Binder design against human eIF1: what each mutation did at the interface

The most distinctive residue of this site is an arginine on a strand of the target, eukaryotic translation initiation factor 1 (eIF1), a small protein that helps the ribosome choose the right start codon. Its long, positively charged side chain stands beside a lysine, and a nonpolar patch lies a short way off, so a binder here has to satisfy charge and greasy surface together. The structures and the binding outcomes below were all computed, and no experiment has tested them.

Target sequence: MSAIQNLHSFDPFADASKGDDLLPAGTEDYIHIRIQQRNGRKTLTTVQGIADDYDKKKLVKAFKKKFACNGTVIEHPEYGEVIQLQGDQRKNICQFLIEIGLAKDDQLKVHGF

Starting binder: PSYMDRLRRVLTDEEIEMLVDVMHMLPPDIEMRLARDVYDMVDGRDPRRSRRARRNLADQFRNMDDDYQRIFRRLAQ

Structure prediction before any mutation:
């Protein structure tokens, strides 16, 4: 069944939204990696906060090839460009972003463990 | 034929899941509008609403991955 019927019950960005004024010392801005499981079905992974000077469409193409998954950039009115990938790609994304030097381990916040 | 039957004639089950996953990421107001736009394109009985729906969906899918833009193009046939 499509999510069209169930769309108001879950906000995948709730933990990233308003009121998060208390950040750990030395870690001001994170790349947020989240999972969501829609109606007990397939897992999705989202990546939020990659700097605008990176070409996120090219990153998605690399993710799709390396992880053998579907994925796209989604333009969100509040959060900007968010990457969505099919499956639980949390570990794969972290490894890849660190490997290519886009992020250090202390810049990545992985949610949903 | 039901709306879902008509949608399945245009998109595979995998493509429908991809569409739903993208729409679910968006704020509820936008998600509901896009769901209505998909209905108006699939139903096709009102040319003005179909044309408006096509324009709205094209705008939303403009910068998405090629596989997702293919879904839009199939809906717009």
């Amino acid at each position: 069944m499509s999510a069209i019927q169930n769309l108001h019950s879950f906000d995948p960005f709730a933990d990233a939204s308003k009121g998060d004024d208390l950040l750990p010392a030395g870690t001001e801005d994170y790349i947020h990696i989240r999972i969501q499981q829609r109606n007990g079905r397939k897992t999705l992974t989202t990546v939020q906060g990659i700097a605008d000077d990176y070409d996120k469409k090219k990153l998605v193409k690399a993710f799709k090839k390396k992880f053998a998954c579907n994925g796209t950039v989604i333009e969100h009115p509040e959060y900007g460009e968010v990457i969505q990938l099919q499956g639980d790609q949390r570990k794969n994304i972290c490894q890849f972003l660190i490997e290519i030097g886009l992020a250090k381990d202390d810049q990545l916040k992985v949610h949903g463990f | 034929p039901s709306y879902m039957d008509r949608l399945r004639r245009v998109l595979t089950d995998e493509e429908i899941e991809m569409l739903v996953d993208v729409m679910h990421m968006l704020p509820p107001d936008i998600e509901m509008r896009l769901a209505r736009d998909v209905y108006d394109m699939v139903d096709g009985r009102d040319p003005r609403r179909s044309r408006r729906a096509r324009r709205n969906l094209a705008d939303q899918f403009r910068n998405m991955d090629d596989d997702y833009q293919r879904i839009f193009r199939r809906l717009a046939q």

The arginine is target Arg38 and its neighbor is Lys42. The nonpolar patch includes target Leu44, Thr46, Ile74 and Val82. In the starting model the binder laid its second helix across this region, with Glu17 and Asp21 forming salt bridges to Arg38, and Val22 and Met25 covering Ile74. At the other end, binder Asp65, Asp67 and Tyr68 met target Lys64, Gly71 and Thr72. Each trial below was compared with the best design so far, called the template.

Trial 1 made the mutation p.Glu31Ser. Glu31 sat in the binder's third helix and had no steady contact with the target. The variant was more likely to bind, by the model, and became the template. Ser31 made no steady contact either, and binder Met18 lost its packing against target Asn70, so the contacts do not explain the gain.

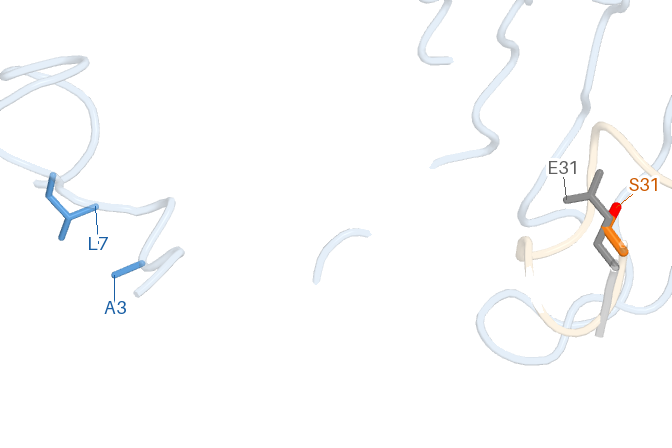
Close-up of p.Glu31Ser, with the old side chain in gray, the new one in orange and target residues Ala3 and Leu7 in blue. The close-ups each come from a single predicted structure, whose polar contacts are dashed; the text follows the consensus of the predictions, so the two can differ.

Trial 2 combined p.Glu17Lys + p.Met18Leu + p.Asp21Leu, all in the second helix. In the template, Glu17 and Asp21 both formed salt bridges with target Arg38 and Lys42. Asp21 also lay against Lys42 and Leu44 and hydrogen-bonded to Gln86, while its backbone bonded to Gln84. Met18 made only light contact with Asn70 and Gln86. The triple mutant was predicted to bind far worse, and the model found no binding pose it could trust. Two acids facing a basic pair had gone, one of them replaced by a positive charge, which probably hurt, though the trial cannot divide the blame.

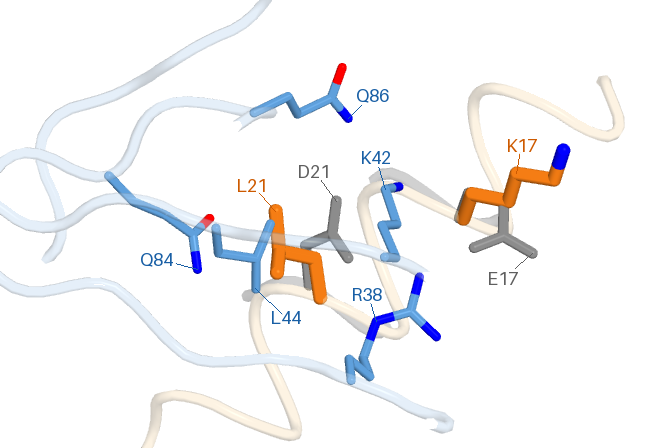
Close-up of p.Glu17Lys and p.Asp21Leu laid onto the template's pose, with target residues Arg38, Lys42, Leu44, Gln84 and Gln86.

Trial 3 tested position 17 alone with p.Glu17Gln, which kept the side chain's length but removed the charge that paired with target Arg38 and Lys42. The variant scored far below the template. Gln17 now lay against target Arg41 and the whole pose shifted. Binder Val20 lost Arg38, and Asp21 lost Lys42. The likely reason is the missing negative charge.

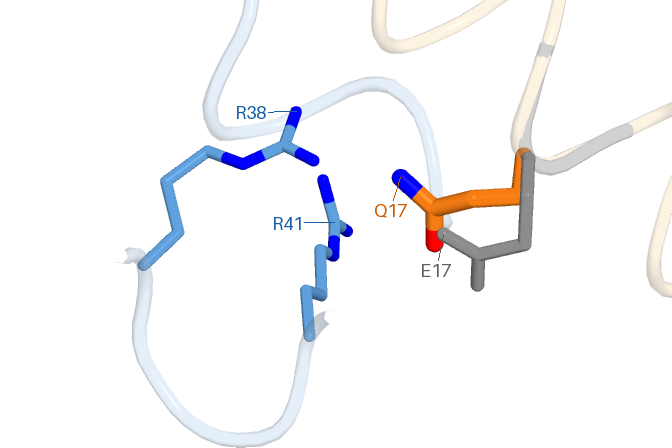
Close-up of p.Glu17Gln, with the old binder laid onto the new pose and target residues Arg38 and Arg41.

Trial 4 brought together p.Glu14Trp + p.Asp21Asn + p.Pro27Lys. Glu14 had hydrogen-bonded to target Asn70, Asp21 had held Arg38 and Lys42, and Pro27, in the loop after the second helix, had rested on His76 and Pro77. This set was predicted to impair binding severely, with no reliable pose. Neutralizing Asp21 may have contributed, but the three changes were never separated.

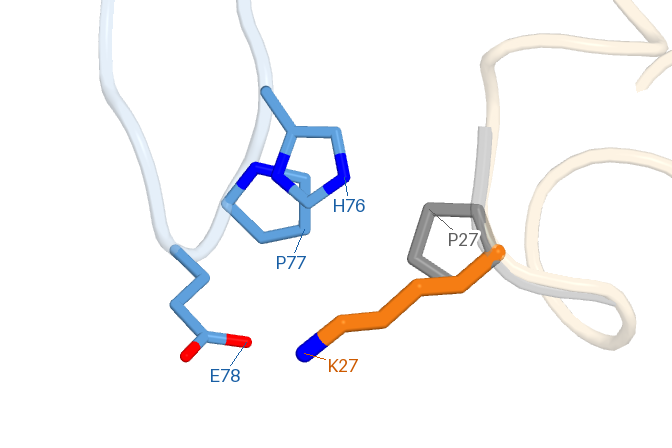
Close-up of p.Pro27Lys laid onto the template's pose, with target residues His76, Pro77 and Glu78.

Trial 5 was the single mutation p.Val22Ser. Val22, in the second helix, had rested against target Ile74. The serine variant was far less likely to bind, by the model, and no dependable complex emerged. Serine is smaller and polar, so it probably offered Ile74 too little nonpolar surface.

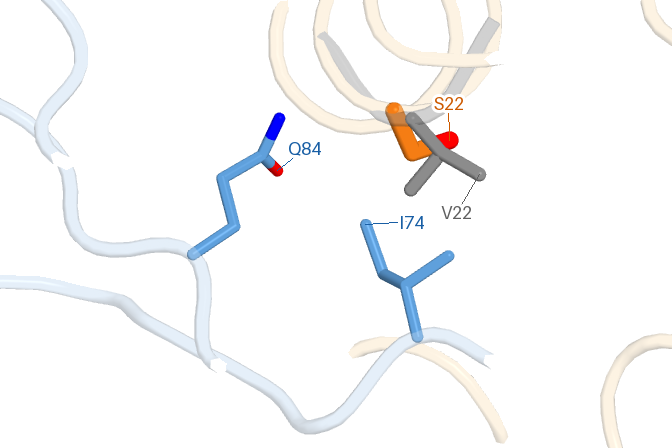
Close-up of p.Val22Ser laid onto the template's pose, with target residues Ile74 and Gln84.

Trial 6 made p.Tyr68Leu in the fifth helix, where the tyrosine had lain over target Gly71 and Thr72. Predicted binding dropped a long way, and the model no longer placed the binder with confidence. Leucine is nonpolar but has no aromatic ring, which may be what this spot was missing.

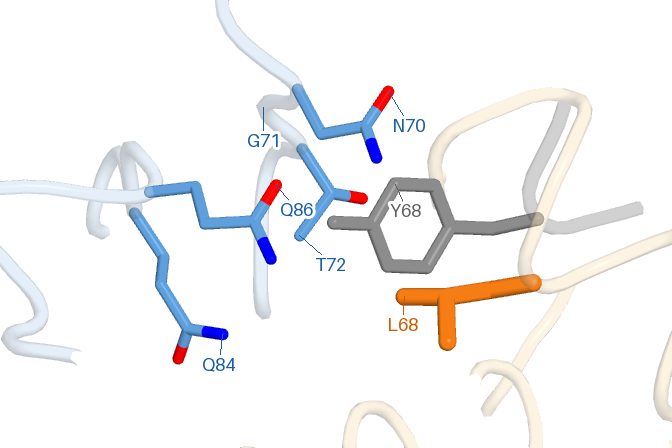
Close-up of p.Tyr68Leu, with target residues Asn70, Gly71, Thr72, Gln84 and Gln86.

Trial 7 joined p.Leu26His + p.Asp67Gln + p.Tyr68Trp. Leu26 had touched target Ile74 from its loop, Asp67 had formed a salt bridge with Lys64, and Tyr68 had covered Gly71 and Thr72. The variant scored far below the template and had no trustworthy pose. Losing the charge opposite Lys64 and the nonpolar contact with Ile74 could both have mattered; the trial does not say which did.

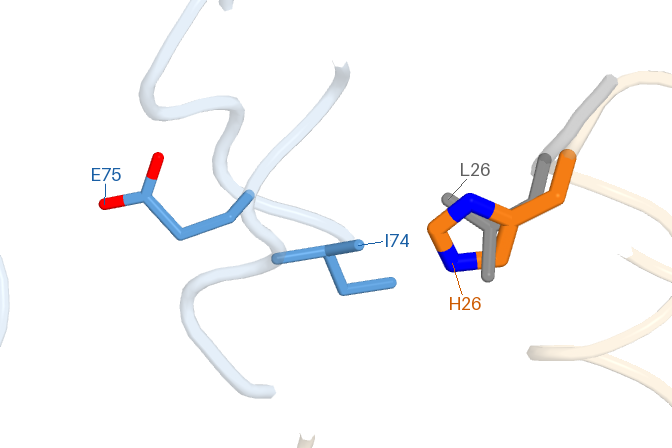
Close-up of p.Leu26His laid onto the template's pose, with target residues Ile74 and Glu75.

Trial 8 combined p.Glu14Asp + p.Asp21Leu + p.Asp67Glu. Two of these swapped one acid for another, at the positions facing target Asn70 and Lys64, while the third removed the acid facing Arg38 and Lys42. It was predicted to bind far worse, again without a settled pose. The lost charge at position 21 is the plainest suspect, but it was not isolated.

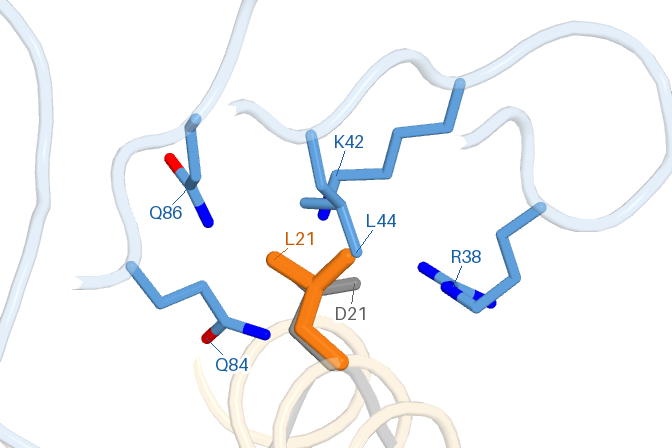
Close-up of p.Asp21Leu laid onto the template's pose, with target residues Arg38, Lys42, Leu44, Gln84 and Gln86.

Trial 9 returned to position 68 with p.Tyr68His, replacing the tyrosine that lay over target Gly71 and Thr72. The variant was predicted to bind worse, a clear loss but not a collapse. His68 still touched Thr72 but no longer Gly71. Nearby, binder Asp65 gained a hydrogen bond to Thr72 and lost its packing against Lys64. Histidine keeps a ring, but a smaller one, which may explain the reduced contact.

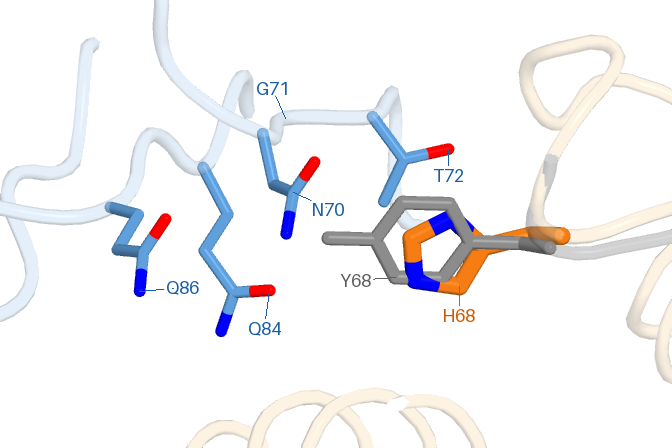
Close-up of p.Tyr68His, with target residues Asn70, Gly71, Thr72, Gln84 and Gln86.

Trial 10 made p.Met18Ser + p.His24Phe + p.Leu26Ser. Met18 had only brushed target Asn70 and Gln86, His24 had lain along Arg38, and Leu26 had touched Ile74. The model rated the variant far less likely to bind and gave no firm pose. Serine at 26 would offer Ile74 little nonpolar surface, though the share of each mutation is unknown.

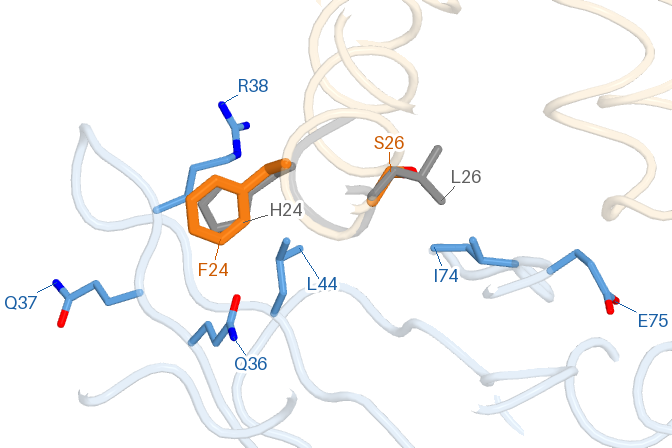
Close-up of p.His24Phe and p.Leu26Ser, with target residues Gln36, Gln37, Arg38, Leu44, Ile74 and Glu75.

Trial 11 put together p.Glu14Gln + p.Glu17Trp + p.Asp21Trp, changing the residue bonded to target Asn70 and both partners of Arg38 and Lys42. Binding was predicted to be far worse, and the pose was lost. All three acids had gone, so the basic pair probably lacked charged partners.

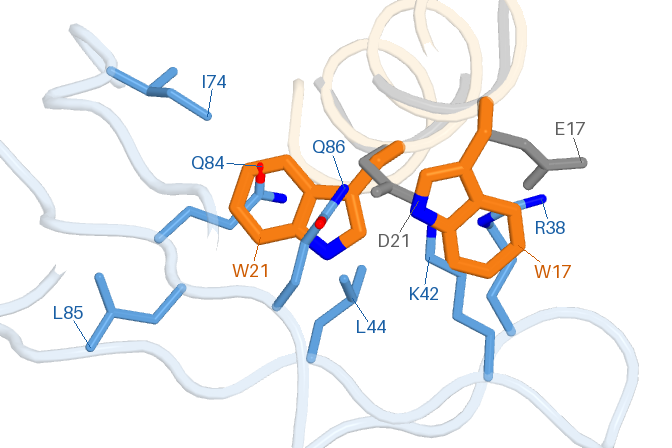
Close-up of p.Glu17Trp and p.Asp21Trp laid onto the template's pose, with target residues Arg38, Lys42, Leu44, Ile74, Gln84, Leu85 and Gln86.

Trial 12 combined p.Met18Asn + p.His24Asp + p.Tyr68Leu. The old residues had, in turn, lightly touched target Asn70 and Gln86, lain along Arg38, and covered Gly71 and Thr72. The variant scored far below the template, with no convincing complex. Since p.Tyr68Leu had done as badly alone, the trial says little about the other two.

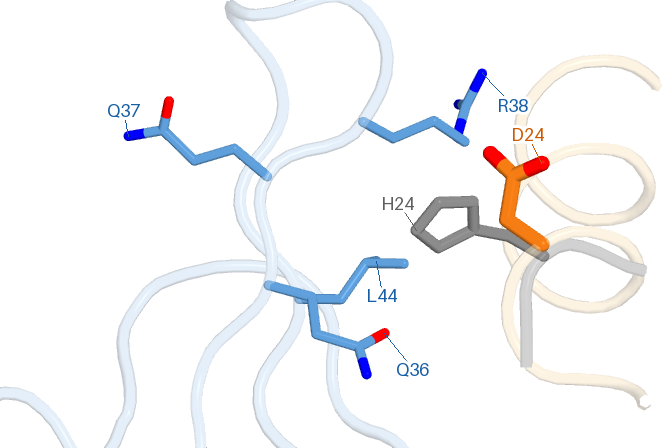
Close-up of p.His24Asp laid onto the template's pose, with target residues Gln36, Gln37, Arg38 and Leu44.

Trial 13 made p.Val22Leu, keeping a nonpolar side chain against target Ile74 but enlarging it. Predicted binding was far worse, and no sound pose remained. The extra bulk may not have fitted.

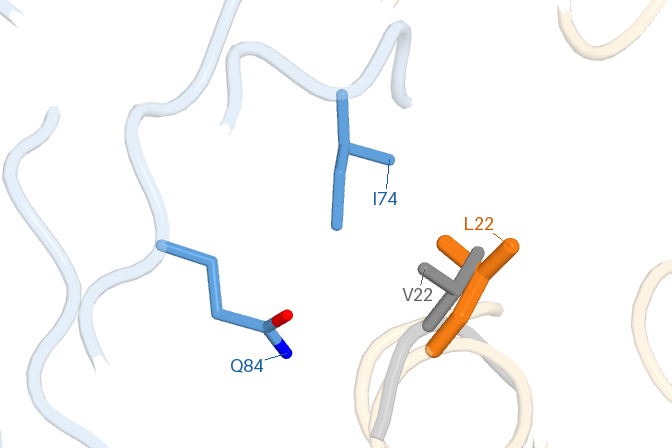
Close-up of p.Val22Leu laid onto the template's pose, with target residues Ile74 and Gln84.

Trial 14 joined p.Glu17Trp + p.Val20Asp + p.Asp65Gln. Glu17 had paired with target Arg38 and Lys42, Val20 had rested on Arg38, and Asp65, in the loop before the fifth helix, had formed a salt bridge with Lys64, lain against it and Thr72, and bonded to Thr72 through its backbone. The set was predicted to impair binding greatly. Trp17 found no steady contact, while Asp20 formed a salt bridge with Arg41. Gln65 kept the backbone bond, bonded to the backbone of Lys57 and touched Val60 and Thr72. Binder Met64 reached Ile74, but Asp21 lost Lys42. The new contacts probably did not repay the lost charge pairs.

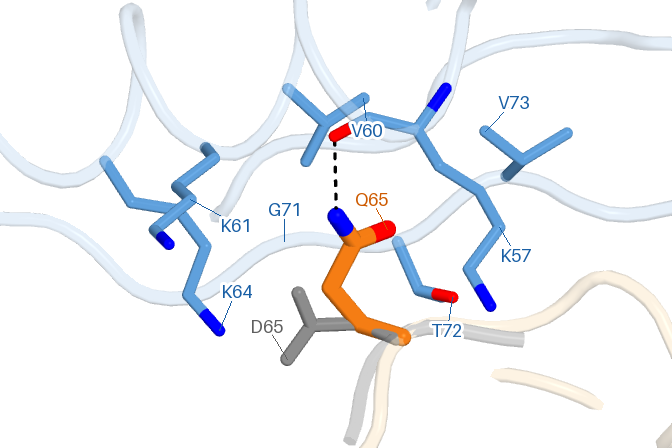
Close-up of p.Asp65Gln, with target residues Lys57, Val60, Lys61, Lys64, Gly71, Thr72 and Val73.

Trial 15 combined p.Asp21Met + p.Pro27Ile + p.Tyr68Phe, affecting the acid at target Arg38 and Lys42, the proline on His76 and Pro77, and the ring over Gly71 and Thr72. The variant was far less likely to bind, by the model, and its pose was unreliable. Removing the acid at 21 is again a plausible cause, not a proven one.

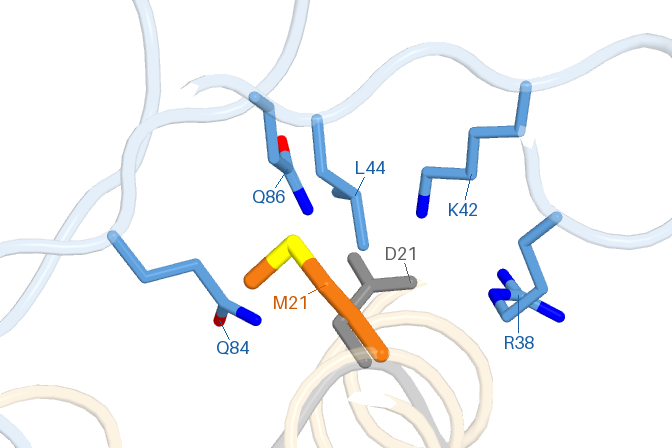
Close-up of p.Asp21Met laid onto the template's pose, with target residues Arg38, Lys42, Leu44, Gln84 and Gln86.

Trial 16 made p.Val20Leu + p.Met25Phe + p.Asn63Lys. Val20 had rested on target Arg38, Met25 on Ile74, Val82 and Gln84, and Asn63, in a loop, on Lys57. The variant was predicted to bind better and became the template. Leu20 stayed on Arg38, while Phe25 reached Phe13, Thr46, Ile74, His76 and Val82. Lys63 made only light contact with Lys57, Val73 and Glu81. Binder His24 now touched Gln36 and bonded to the backbone of Gln37, and Asp65 touched Val60. The broader nonpolar contact of Phe25 may have helped, but the mutations were not tested apart.

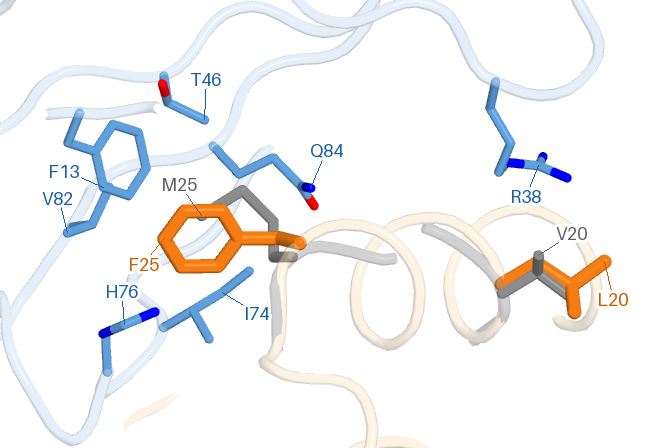
Close-up of p.Val20Leu and p.Met25Phe, with target residues Phe13, Arg38, Thr46, Ile74, His76, Val82 and Gln84.

Trial 17 made p.Lys63Arg, at the loop position lightly touching target Lys57, Val73 and Glu81. The variant scored level with the template, which was kept. Arg63 formed a salt bridge with Glu81, yet both side chains carry a positive charge, which may be why the swap changed so little.

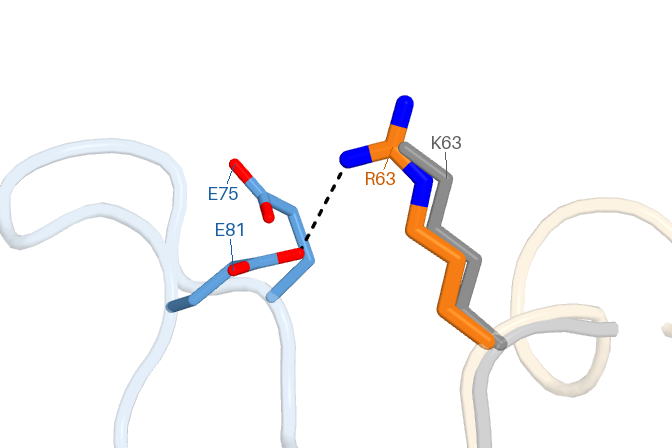
Close-up of p.Lys63Arg, with target residues Glu75 and Glu81.

The best design overall was therefore the product of trial 16, carrying p.Val20Leu + p.Met25Phe + p.Glu31Ser + p.Asn63Lys relative to the start. It was predicted to bind far better than the starting binder, with a confident modelled interface.

Final binder: PSYMDRLRRVLTDEEIEMLLDVMHFLPPDISMRLARDVYDMVDGRDPRRSRRARRNLADQFRKMDDDYQRIFRRLAQ

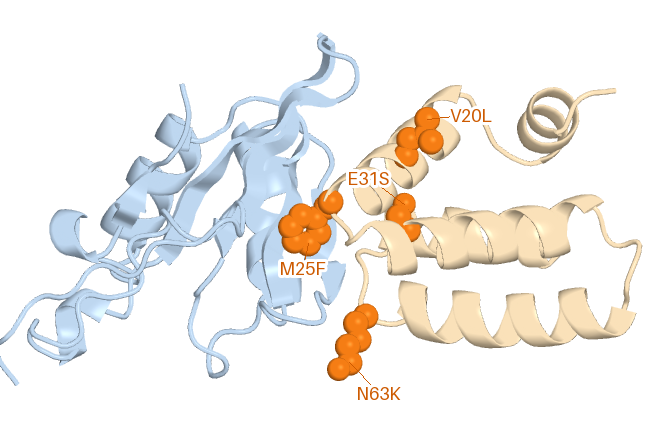
The whole final complex, with the target in pale blue, the binder in pale orange and the side chains that differ from the start as orange spheres.

The predictions favor a binder that answers target Arg38 and Lys42 with acids. The evidence is firmest at position 17, where losing the charge alone was costly. Position 21 points the same way, since every set that replaced its aspartate failed, but always in company. Acids at 14, 65 and 67, near Asn70, Thr72 and Lys64, are also best kept, with the same doubt.

Against Ile74, position 22 favored valine: both the smaller, polar serine and the larger leucine failed alone. Phenylalanine at 25 and leucine at 20 came with a gain, though only together with a lysine at 63, where arginine served equally well. Over Gly71 and Thr72, position 68 favored tyrosine. Leucine cost much and histidine less, while tryptophan and phenylalanine were tried only in failing sets. Leu26 and Pro27 are safest unchanged, on similarly shared evidence. Above all, the predictions warn against removing acids from the basic patch and against altering the size or polarity of the valine facing Ile74.